The target is an AMMECR1 domain-containing protein from bacteria, and the sequence shown may be one domain of a longer protein. The binder is an antibody Fv, a heavy-chain and a light-chain variable domain. All structures and binding outcomes here come from computer models, not from laboratory measurements.

Target sequence: MAEAVGTGPAAYLDESQRKSLLGIARRALEGYVGAGKIPSGEEPQGKLAAPGAAFVTLTKKGRLRGCIGYTEAVAPLYKVVQECAVAAATEDPRFPPVSPMELPSLRVEISVLTPLFPIRPEEVEVGRHGLMVAQGRMRGLLLPQVPVEWGWDRETFLDQACVKAGLPPAAWRHGATLRAFTAEVFAEE
Starting binder, heavy chain then light chain: VH: EVQLVESGGGLVQPDGSLRLSCAVSGYTSPIFLNYNWIRQTPGKGLEWVASVNSYGATSYNPSVKGRITISRDGSKNTFYLQMNSLRAEDTAVYYCAKTLPFGDSLLFLVWGQGTLVTVSS VL: DIQLTQSPSSLSASVGDRVTITCRASKSDGVNLSNSLNWYQQKPGRAPKLLIYAASNLASGVPSRFSGSGSGTHFTLTISSLQPEDFATYYCQQDFTGTLTFGQGTKVEIK

Computed backbone of the complex, before any changes:
């Protein structure tokens, strides 16, 4: 059965791709924190090498230890994940840098953003969709968690995505281009 | 830790040229670049000058566009600011700074010590 | 462009004083800088250092006497009990629509 365009895709990465990406993140994290270098020689194929956007979250004993992401899909996904893993460990302003002694106690979680797809305003789901609004050269993007964190309803979320783009709040009613994405979350066991 | 060190400042005559360098250490192979030049004058405080992002794309403050160029050496962790047709108002301490995307913002997390440029008549 | 105006431009205070600095943005039509308004501290001869991000969140290692508040286009940095090491210049900064701007700074001097 074909899925309707604009409602969001089925799972973007398979289990093997998810495990590979977690391994890539772990090796980058350990290489940089331990020896100051992200390992060379990762050569993934397909979607992991295609442009992508992701967040890496580190937890320690069930508590947040760092979380950094990059939302523009212009670099290979695996490299985004390497850089975000390192940044989550060393550059998150909420926490001191991860020490080498902490590495065994960290759990890595990856959130991969799906490619953008067209969406109609009435199809937008708060808590599931992130939004990208464009008109001409003006662009704005809001992550799926933003409307949940602020308690926004769907129309407020759409208004705020337009404001983020530098557009009037109601631009989504008057021909602004609207696209959505979702996030796929997976973690080390 | 990432460290940034500016160099190349000094005294220059009006309409002259100067090239500033920012040496980056502790981060050897970034595919994910977000570096800036920020200048500071006693009267105007901090002013963004130019950026280069992770795609190699550059952007400039309109007040300096056409006279100032940011660039990077792809084989080194070094970024440059080429300044031409310098004016008295370009006199400032110039910082390089690394930003990190965080939430809906860019945070200036790592700064150099600054290098002074003096444009004297 | 979103311009940031800080008030006051300078102030003199004694150790132990409560200090309040404001930052106002020039653009107001639907703009809310709460997630993109940051505060930096700069001591003489030093580069700026991040204090507060996203209006109200302290960066790691920043003492709890610092706090940020505000929303929309009006923001406040407060130092509840000024210490000798807090004499510095403070800047607000935003990049909401991709244009990077700083406030003009507020110099806090010892009385």
């Amino acid at each position: 059965m074909a899925e309707a365009v604009g409602t969001g895709p089925a799972a973007y990465l398979d289990e093997s791709q998810r495990k590979s990406l977690l391994g890539i993140a772990r090796r980058a994290l350990e290489g940089y924190v331990g020896a100051g270098k992200i390992p060379s020689g990762e050569e993934p194929q397909g979607k992991l090498a295609a442009p992508g956007a992701a967040f890496v979250t580190l937890t320690k004993k069930g508590r947040l230890r760092g979380c950094i992401g990059y939302t523009e899909a212009v670099a290979p996904l695996y490299k985004v994940v390497q850089e975000c893993a390192v940044a989550a460990a060393t550059e998150d302003p909420r926490f001191p840098p991860v020490s080498p002694m902490e590495l065994p106690s960290l759990r890595v979680e990856i959130s991969v953003l799906t490619p953008l797809f067209p969406i109609r305003p009435e199809e937008v789901e708060v808590g599931r969709h992130g939004l990208m609004v464009a008109q001409g050269r003006m662009r704005g993007l809001l992550l799926p968690q933003v409307p949940v964190e602020w308690g926004w309803d769907r129309e407020t979320f759409l208004d705020q995505a337009c404001v983020k783009a530098g557009l009037p709040p109601a631009a989504w009613r008057h021909g602004a281009t609207l696209r959505a994405f979702t996030a796929e979350v997976f973690a080390e066991e | 830790e990432v460290q940034l060190v500016e160099s190349g400042g000094g005294l220059v005559q009006p309409d002259g040229s100067l090239r500033l360098s920012c040496a980056v250490s502790g981060y050897t192979s970034p595919i994910f670049l977000n570096y800036n030049w920020i200048r500071q004058t006693p009267g105007k405080g901090l002013e963004w000058v130019a950026s280069v992002n992770s795609y190699g794309a550059t952007s400039y403050n309109p007040s300096v566009k056409g006279r100032i160029t940011i660039s990077r050496d792809g084989s080194k962790n070094t970024f440059y600011l080429q300044m031409n047709s310098l004016r008295a108002e370009d006199t400032a301490v110039y910082y390089c700074a690394k930003t990190l995307p965080f939430g809906d913002s860019l945070l200036f997390l790592v700064w150099g010590q600054g290098t002074l440029v003096t444009v004297s008549s | 462009d979103i311009q940031l105006t800080q008030s006051p431009s300078s102030l003199s205070a004694s150790v132990g004083d409560r200090v309040t600095i404001t930052c106002r943005a020039s653009k107001s039509d639907g703009v809310n800088l709460s997630n993109s308004l940051n505060w930096y501290q700069q001591k003489p001869g030093r580069a700026p250092k991040l204090l507060i991000y996203a209006a109200s969140n302290l960066a790691s290692g920043v003492p709890s006497r610092f706090s940020g508040s505000g929303s929309g286009t009006h923001f406040t940095l407060t130092i509840s009990s000024l210490q000798p090491e807090d004499f510095a210049t403070y800047y607000c900064q935003q990049d909401f629509t991709g244009t990077l701007t700083f406030g003009q700074g507020t110099k806090v001097e010892i009385k």

Residues are numbered sequentially along each chain. The site on the target combines helices carrying Glu83, Glu91 and Trp150, a strand with Ile68 and Tyr70, and a loop running through Pro93 and Arg94. Heavy-chain CDR1 meets the Glu83 area, heavy-chain CDR3 reaches Ile68, Glu91 and Pro93, and the light chain covers Trp150, Lys164 and the Pro93 loop. In each round, changes are made to the reference, the best design so far.

Problem: Would isoleucine in place of heavy-chain Tyr27, glutamate in place of light-chain Tyr53 and leucine in place of light-chain Ala59 hurt how this binder sticks to the target?
Solution: Yes, it's predicted to hurt, and the reference stays. Heavy-chain Tyr27, in CDR1, packs against target Tyr32 and Glu83 and hydrogen-bonds to Glu83. Light-chain Tyr53 lies on Pro93 and Arg94, with Ala59 just grazing Pro93. The variant has no reliable modelled placement. Isoleucine cannot make a side-chain hydrogen bond, which may be part of the loss.

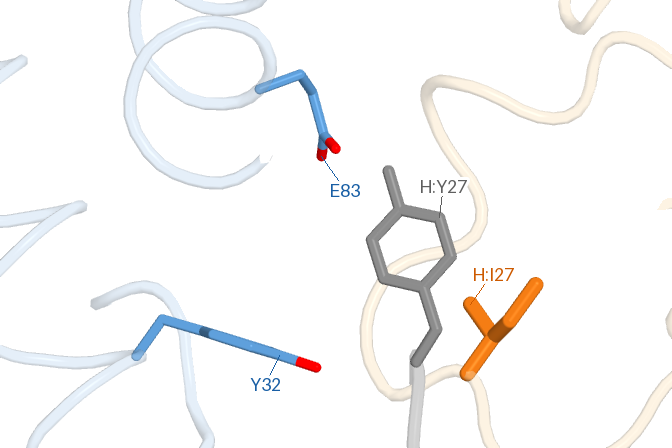
Heavy-chain Tyr27 (gray) and its isoleucine replacement (orange) near target Tyr32 and Glu83 (blue). In every panel, a dashed line is a polar contact in that particular model; the text counts only contacts that most of the models share.

Problem: Is binding impaired by glutamate in place of heavy-chain Ile31, asparagine in place of heavy-chain Tyr55, glutamine in place of light-chain Tyr53 and glutamate in place of light-chain Phe96?
Solution: Yes, impaired, the model predicts; the reference is unchanged. Heavy-chain Ile31 packs on target Lys79 and Glu83, Tyr55 in CDR2 touches Tyr70 and Val74, and light-chain Phe96 in CDR3 covers Val163 and Lys164. No dependable pose shows what replaces these contacts. A likely factor is glutamate at 31 meeting the like charge of Glu83.

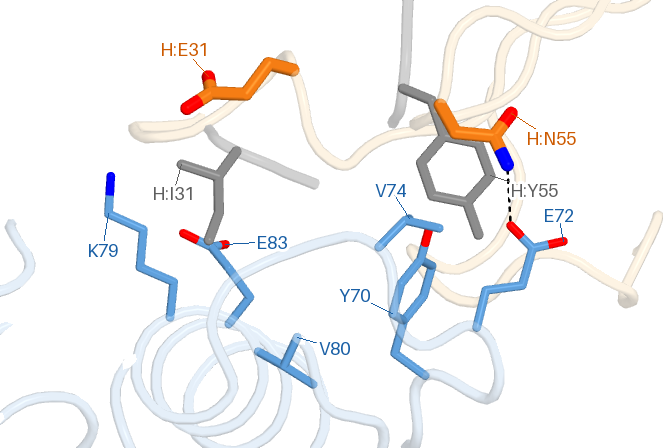
Asparagine for heavy-chain Tyr55 and glutamate for Ile31, with target Tyr70, Val74, Lys79 and Glu83.

Problem: If you tried tryptophan in place of heavy-chain Phe32, asparagine in place of heavy-chain Lys98, isoleucine in place of heavy-chain Asp104 and tyrosine in place of light-chain Ser34, what outcome for binding would you anticipate?
Solution: A steep decline, by prediction, so the reference holds. Phe32 packs on target Tyr70 and Glu83, Lys98 in CDR3 forms a salt bridge with Glu91, and light-chain Ser34 sits on Trp150. The variant's pose is too uncertain to read. Asparagine carries no charge to pair with Glu91, a plausible contributor among four changes.

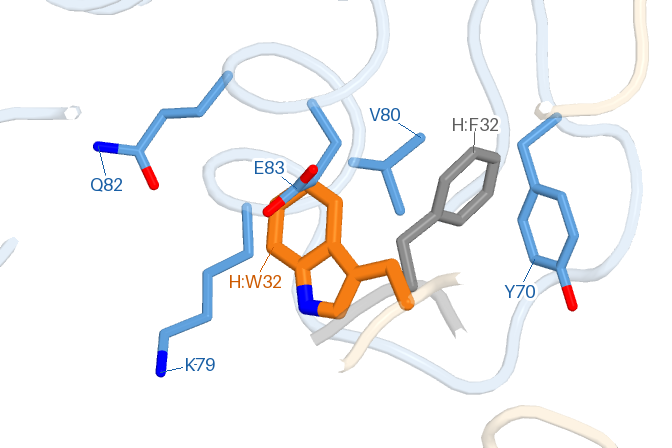
Tryptophan for heavy-chain Phe32, laid onto the earlier pose, near target Tyr70 and Glu83.

Problem: Would leucine in place of heavy-chain Ser54, histidine in place of heavy-chain Lys98, phenylalanine in place of heavy-chain Leu100 and tryptophan in place of heavy-chain Asp104 hurt how this binder sticks to the target?
Solution: Yes, badly, according to the prediction; the reference remains. Ser54 and Asp104 have only marginal contacts, but Lys98 pairs with target Glu91 and Leu100 packs on Ile68 and Glu91. No trustworthy pose emerges. Histidine is a weaker positive partner than lysine, which may matter, though the four changes cannot be separated.

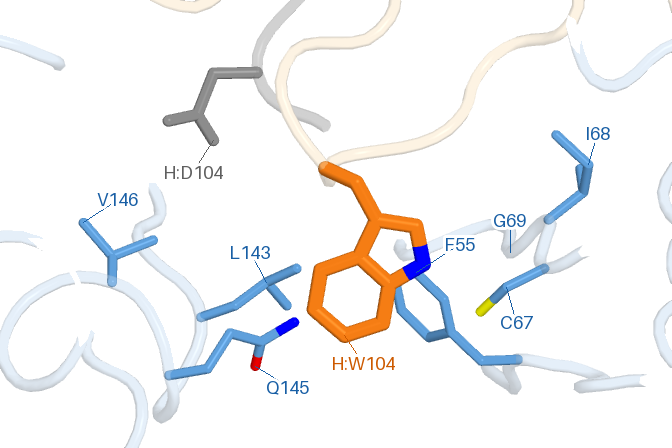
Tryptophan for heavy-chain Asp104, laid onto the earlier pose, near target Phe55, Leu143 and Val146.

Problem: Is binding impaired by glutamine in place of heavy-chain Tyr27?
Solution: Yes, severely, in the model's estimate, and the reference stands. This change is alone, so the loss belongs to it. Tyr27 offers both a ring against target Tyr32 and a hydrogen bond to Glu83. Glutamine is polar but has no aromatic ring, so the lost packing probably costs more than polarity can repay. The new contacts themselves cannot be read with confidence.

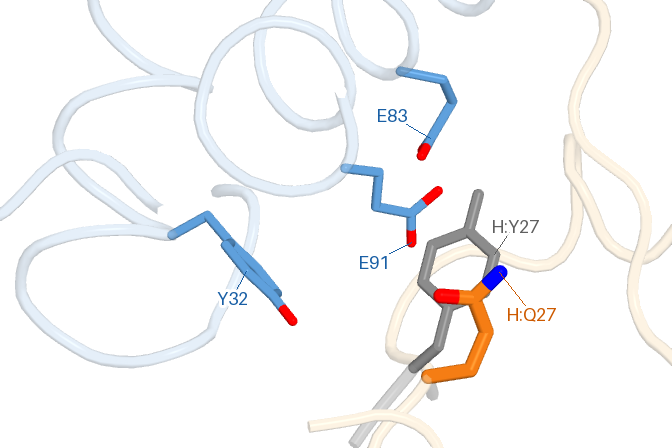
Glutamine for heavy-chain Tyr27, with target Tyr32, Glu83 and Glu91.

Problem: If you tried leucine in place of heavy-chain Phe32, what outcome for binding would you anticipate?
Solution: An improvement, the model predicts, and this variant becomes the reference. Leu32 still packs on target Tyr70 and Glu83, adds Cys84, and gains a backbone hydrogen bond to Glu83. Nearby, Tyr27 loses its hydrogen bond to Glu83 but picks up packing on Val86. The smaller oily side chain seems to suit this spot.

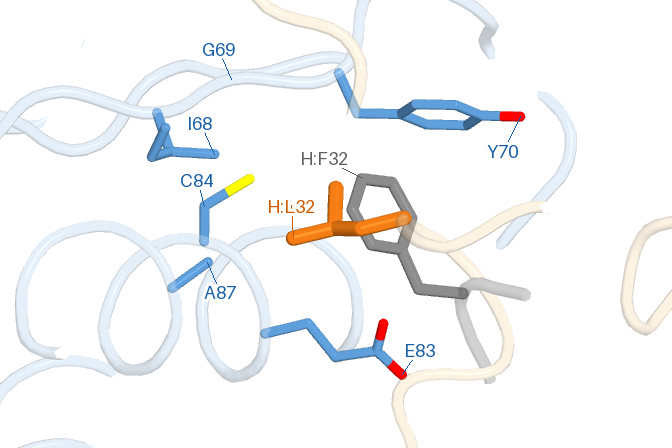
Leucine for heavy-chain Phe32, with target Tyr70, Glu83 and Cys84.

Problem: Would glutamate in place of heavy-chain Pro30, phenylalanine in place of heavy-chain Tyr55 and tyrosine in place of light-chain Ala59 hurt how this binder sticks to the target?
Solution: No, likely no real effect, as modelled; the reference is kept. Glu30 gains a salt bridge with target Lys79 and a backbone hydrogen bond to Glu83, yet its negative charge also sits close to Glu83. Phe55 holds Val74 but loses Ala75, and light-chain Tyr59 packs on Pro93 while Tyr53 lets go of Arg94. Gains and losses may simply cancel.

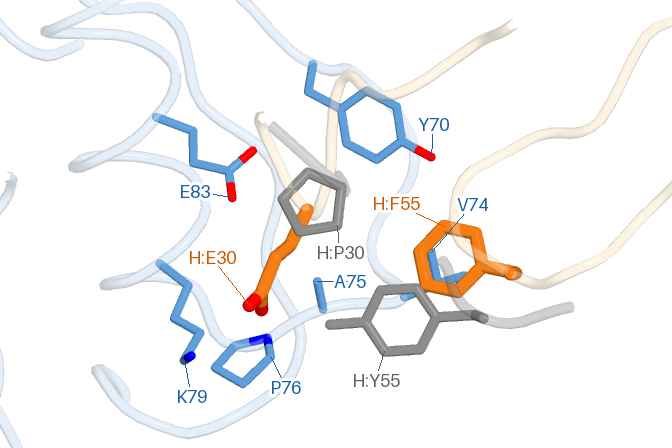
Phenylalanine for heavy-chain Tyr55 and glutamate for Pro30, with target Val74, Ala75, Lys79 and Glu83.

Problem: Is binding impaired by glycine in place of heavy-chain Asp104, proline in place of light-chain Ser34 and phenylalanine in place of light-chain Tyr53?
Solution: No, it's predicted to be preserved, with no gain to move the reference. Gly104 gives up a backbone hydrogen bond to target Lys164, but Pro34 still packs on Trp150 and Phe53 still covers Pro93 and Arg94. Since phenylalanine lacks only tyrosine's hydroxyl, the ring is probably what counts at light-chain 53.

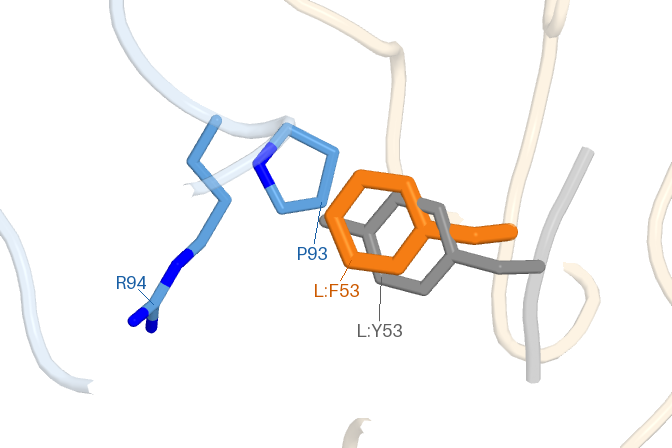
Phenylalanine for light-chain Tyr53, with target Pro93 and Arg94.

Problem: If you tried phenylalanine in place of heavy-chain Tyr27, histidine in place of heavy-chain Phe102, glycine in place of heavy-chain Leu107 and threonine in place of light-chain Ser34, what outcome for binding would you anticipate?
Solution: A large decline, by prediction; the reference is untouched. In CDR3, Phe102 packs on target Ile68, Pro93 and Arg94, and Leu107 also rests on Pro93. The variant cannot be placed reliably. Glycine has no side chain to cover Pro93, a likely part of the cost, but the blame cannot be divided.

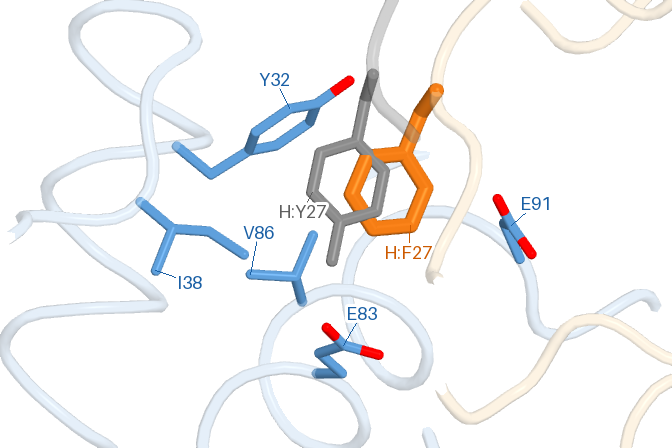
Phenylalanine for heavy-chain Tyr27, with target Tyr32, Ile38, Glu83 and Val86.

Problem: Would aspartate in place of heavy-chain Ser29, lysine in place of heavy-chain Leu107 and serine in place of light-chain Gly30 hurt how this binder sticks to the target?
Solution: Yes, it's predicted to hurt, so the reference stays. Ser29 hydrogen-bonds to target Glu83; Asp29 instead places a like charge beside it, a probable source of strain. Lys107 loses Leu107's packing on Pro93. Light-chain Ser30 keeps the backbone hydrogen bond to Gln160.

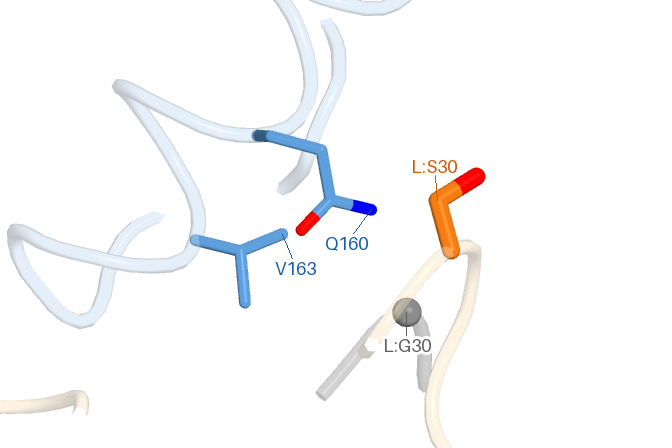
Serine for light-chain Gly30, with target Gln160 and Val163.

Problem: Is binding impaired by glutamate in place of heavy-chain Pro30, valine in place of heavy-chain Ile31, phenylalanine in place of heavy-chain Tyr55 and threonine in place of light-chain Ser34?
Solution: Not at all; it's enhanced, the model predicts, and the reference moves to this variant. Glu30 again pairs with target Lys79. Val31 keeps every contact of Ile31, including Tyr70 and Val80, Phe55 keeps Val74 and Ala75, and Thr34 stays on Trp150. The contacts barely differ otherwise, so they don't show which change helps.

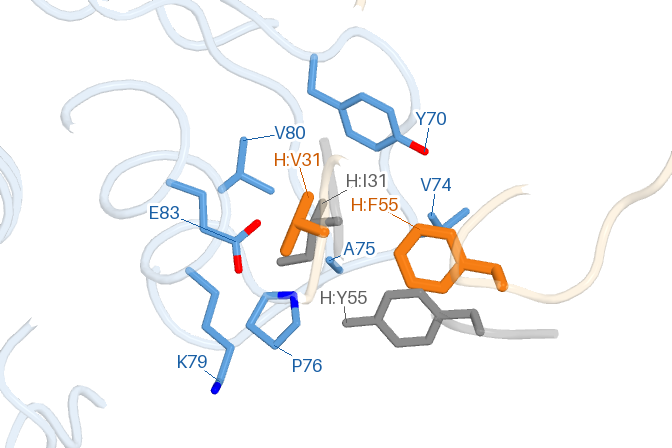
Valine for heavy-chain Ile31 and phenylalanine for Tyr55, with target Tyr70, Val74, Ala75 and Val80.

Problem: If you tried phenylalanine in place of heavy-chain Asp104, what outcome for binding would you anticipate?
Solution: A sharp decline, as predicted, and the reference holds. Phe104 does find partners, packing on target Phe55, Cys67, Leu143 and Gln145. But the binder shifts: Phe102 leaves Ile68 and Leu107 leaves Pro93, while Phe108 reaches Pro93. The bulky ring probably buys its own contacts at its neighbors' expense.

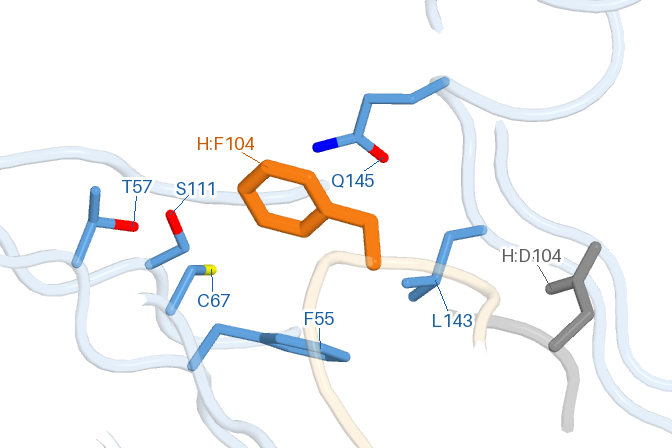
Phenylalanine for heavy-chain Asp104, the old binder laid onto the new pose, with target Phe55, Cys67 and Leu143.

Problem: Would tyrosine in place of light-chain Ser36, serine in place of light-chain Asp95 and leucine in place of light-chain Gly98 hurt how this binder sticks to the target?
Solution: No, it should help, actually, by prediction, and this variant becomes the reference. Ser36, in CDR1, touches nothing steadily; Tyr36 packs on target Lys164. Ser95 remains without contact and Leu98 only grazes Arg139. Elsewhere, light-chain Asn35 gains a hydrogen bond to Glu149 and Leu50 packs on Pro93. Tyr36's added surface is a reasonable explanation, not an isolated one.

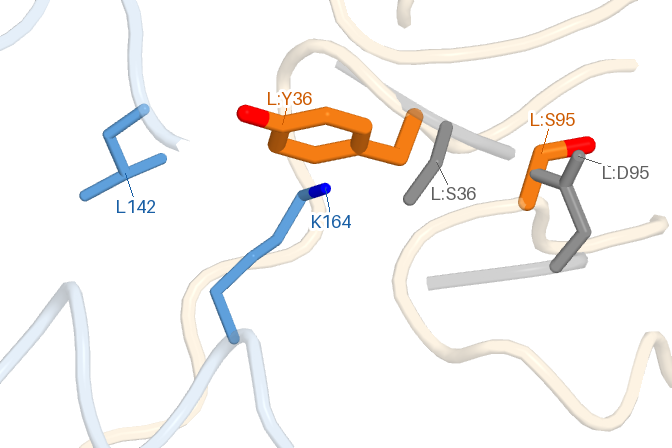
Tyrosine for light-chain Ser36 and serine for Asp95, with target Leu142 and Lys164.

Problem: Is binding impaired by glutamine in place of heavy-chain Gly103, valine in place of heavy-chain Ser105 and tyrosine in place of light-chain Ala59?
Solution: Yes, heavily impaired, in the model's view; the reference remains. Gln103 and Val105 gain no firm contact. Light-chain Tyr59 packs on target Pro93, but heavy-chain Asp104 loses Leu143, and light-chain Asp29 and Val31 lose Pro169 and Val163. Bulkier side chains around Asp104 may disturb this loop.

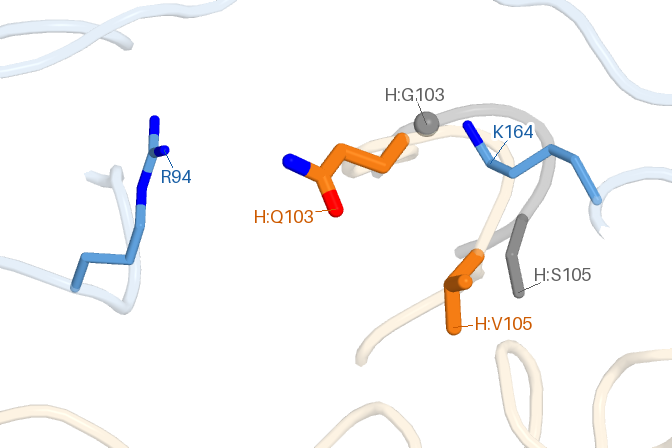
Glutamine for heavy-chain Gly103 and valine for Ser105, the old binder laid onto the new pose, with target Arg94 and Lys164.

Problem: If you tried arginine in place of light-chain Phe96, what outcome for binding would you anticipate?
Solution: A decline, the model predicts, leaving the reference as it was. Phe96 packs on target Val163 and Lys164; Arg96 instead hydrogen-bonds to the backbone of Val163, and the pose shifts. Heavy-chain Asp104 gains a salt bridge with Lys164, evidently not enough. Arginine's positive charge near Lys164 is a likely drawback.

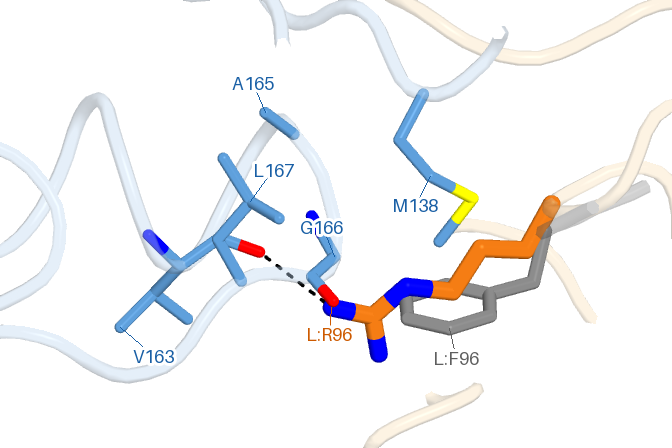
Arginine for light-chain Phe96, the old binder laid onto the new pose, with target Val163 and Ala165.

The variant from the round with light-chain Tyr36, Ser95 and Leu98 is the overall best, predicted to bind far better than the starting design.
Final binder, heavy chain then light chain: VH: EVQLVESGGGLVQPDGSLRLSCAVSGYTSEVLLNYNWIRQTPGKGLEWVASVNSFGATSYNPSVKGRITISRDGSKNTFYLQMNSLRAEDTAVYYCAKTLPFGDSLLFLVWGQGTLVTVSS VL: DIQLTQSPSSLSASVGDRVTITCRASKSDGVNLTNYLNWYQQKPGRAPKLLIYAASNLASGVPSRFSGSGSGTHFTLTISSLQPEDFATYYCQQSFTLTLTFGQGTKVEIK

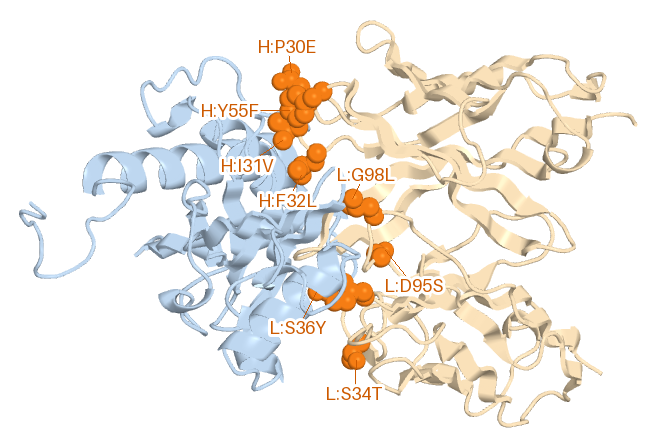
The final complex, with the target pale blue, the binder pale orange and the side chains that differ from the start as orange spheres.

Taken together, the predictions favor a binder that keeps tyrosine at heavy-chain 27, against target Tyr32; glutamine alone is costly there, and the isoleucine and phenylalanine variants fell only in company. At heavy-chain 32, leucine is the clearest gain. Position 31 suits a compact oily side chain, and Glu30 can pair with Lys79, though its own benefit is unproven. Heavy-chain Lys98 deserves keeping opposite Glu91, and Leu100, Phe102 and Leu107 supply the oily cover over Ile68 and Pro93; the evidence for these comes from combined changes. On the light chain, an aromatic ring suits 53 and 96, and tyrosine at 36 looks promising over Lys164.

What to avoid is a bulky ring at heavy-chain 104, extra negative charge beside Glu83 without a partner such as Lys79, and a charged side chain in place of light-chain Phe96.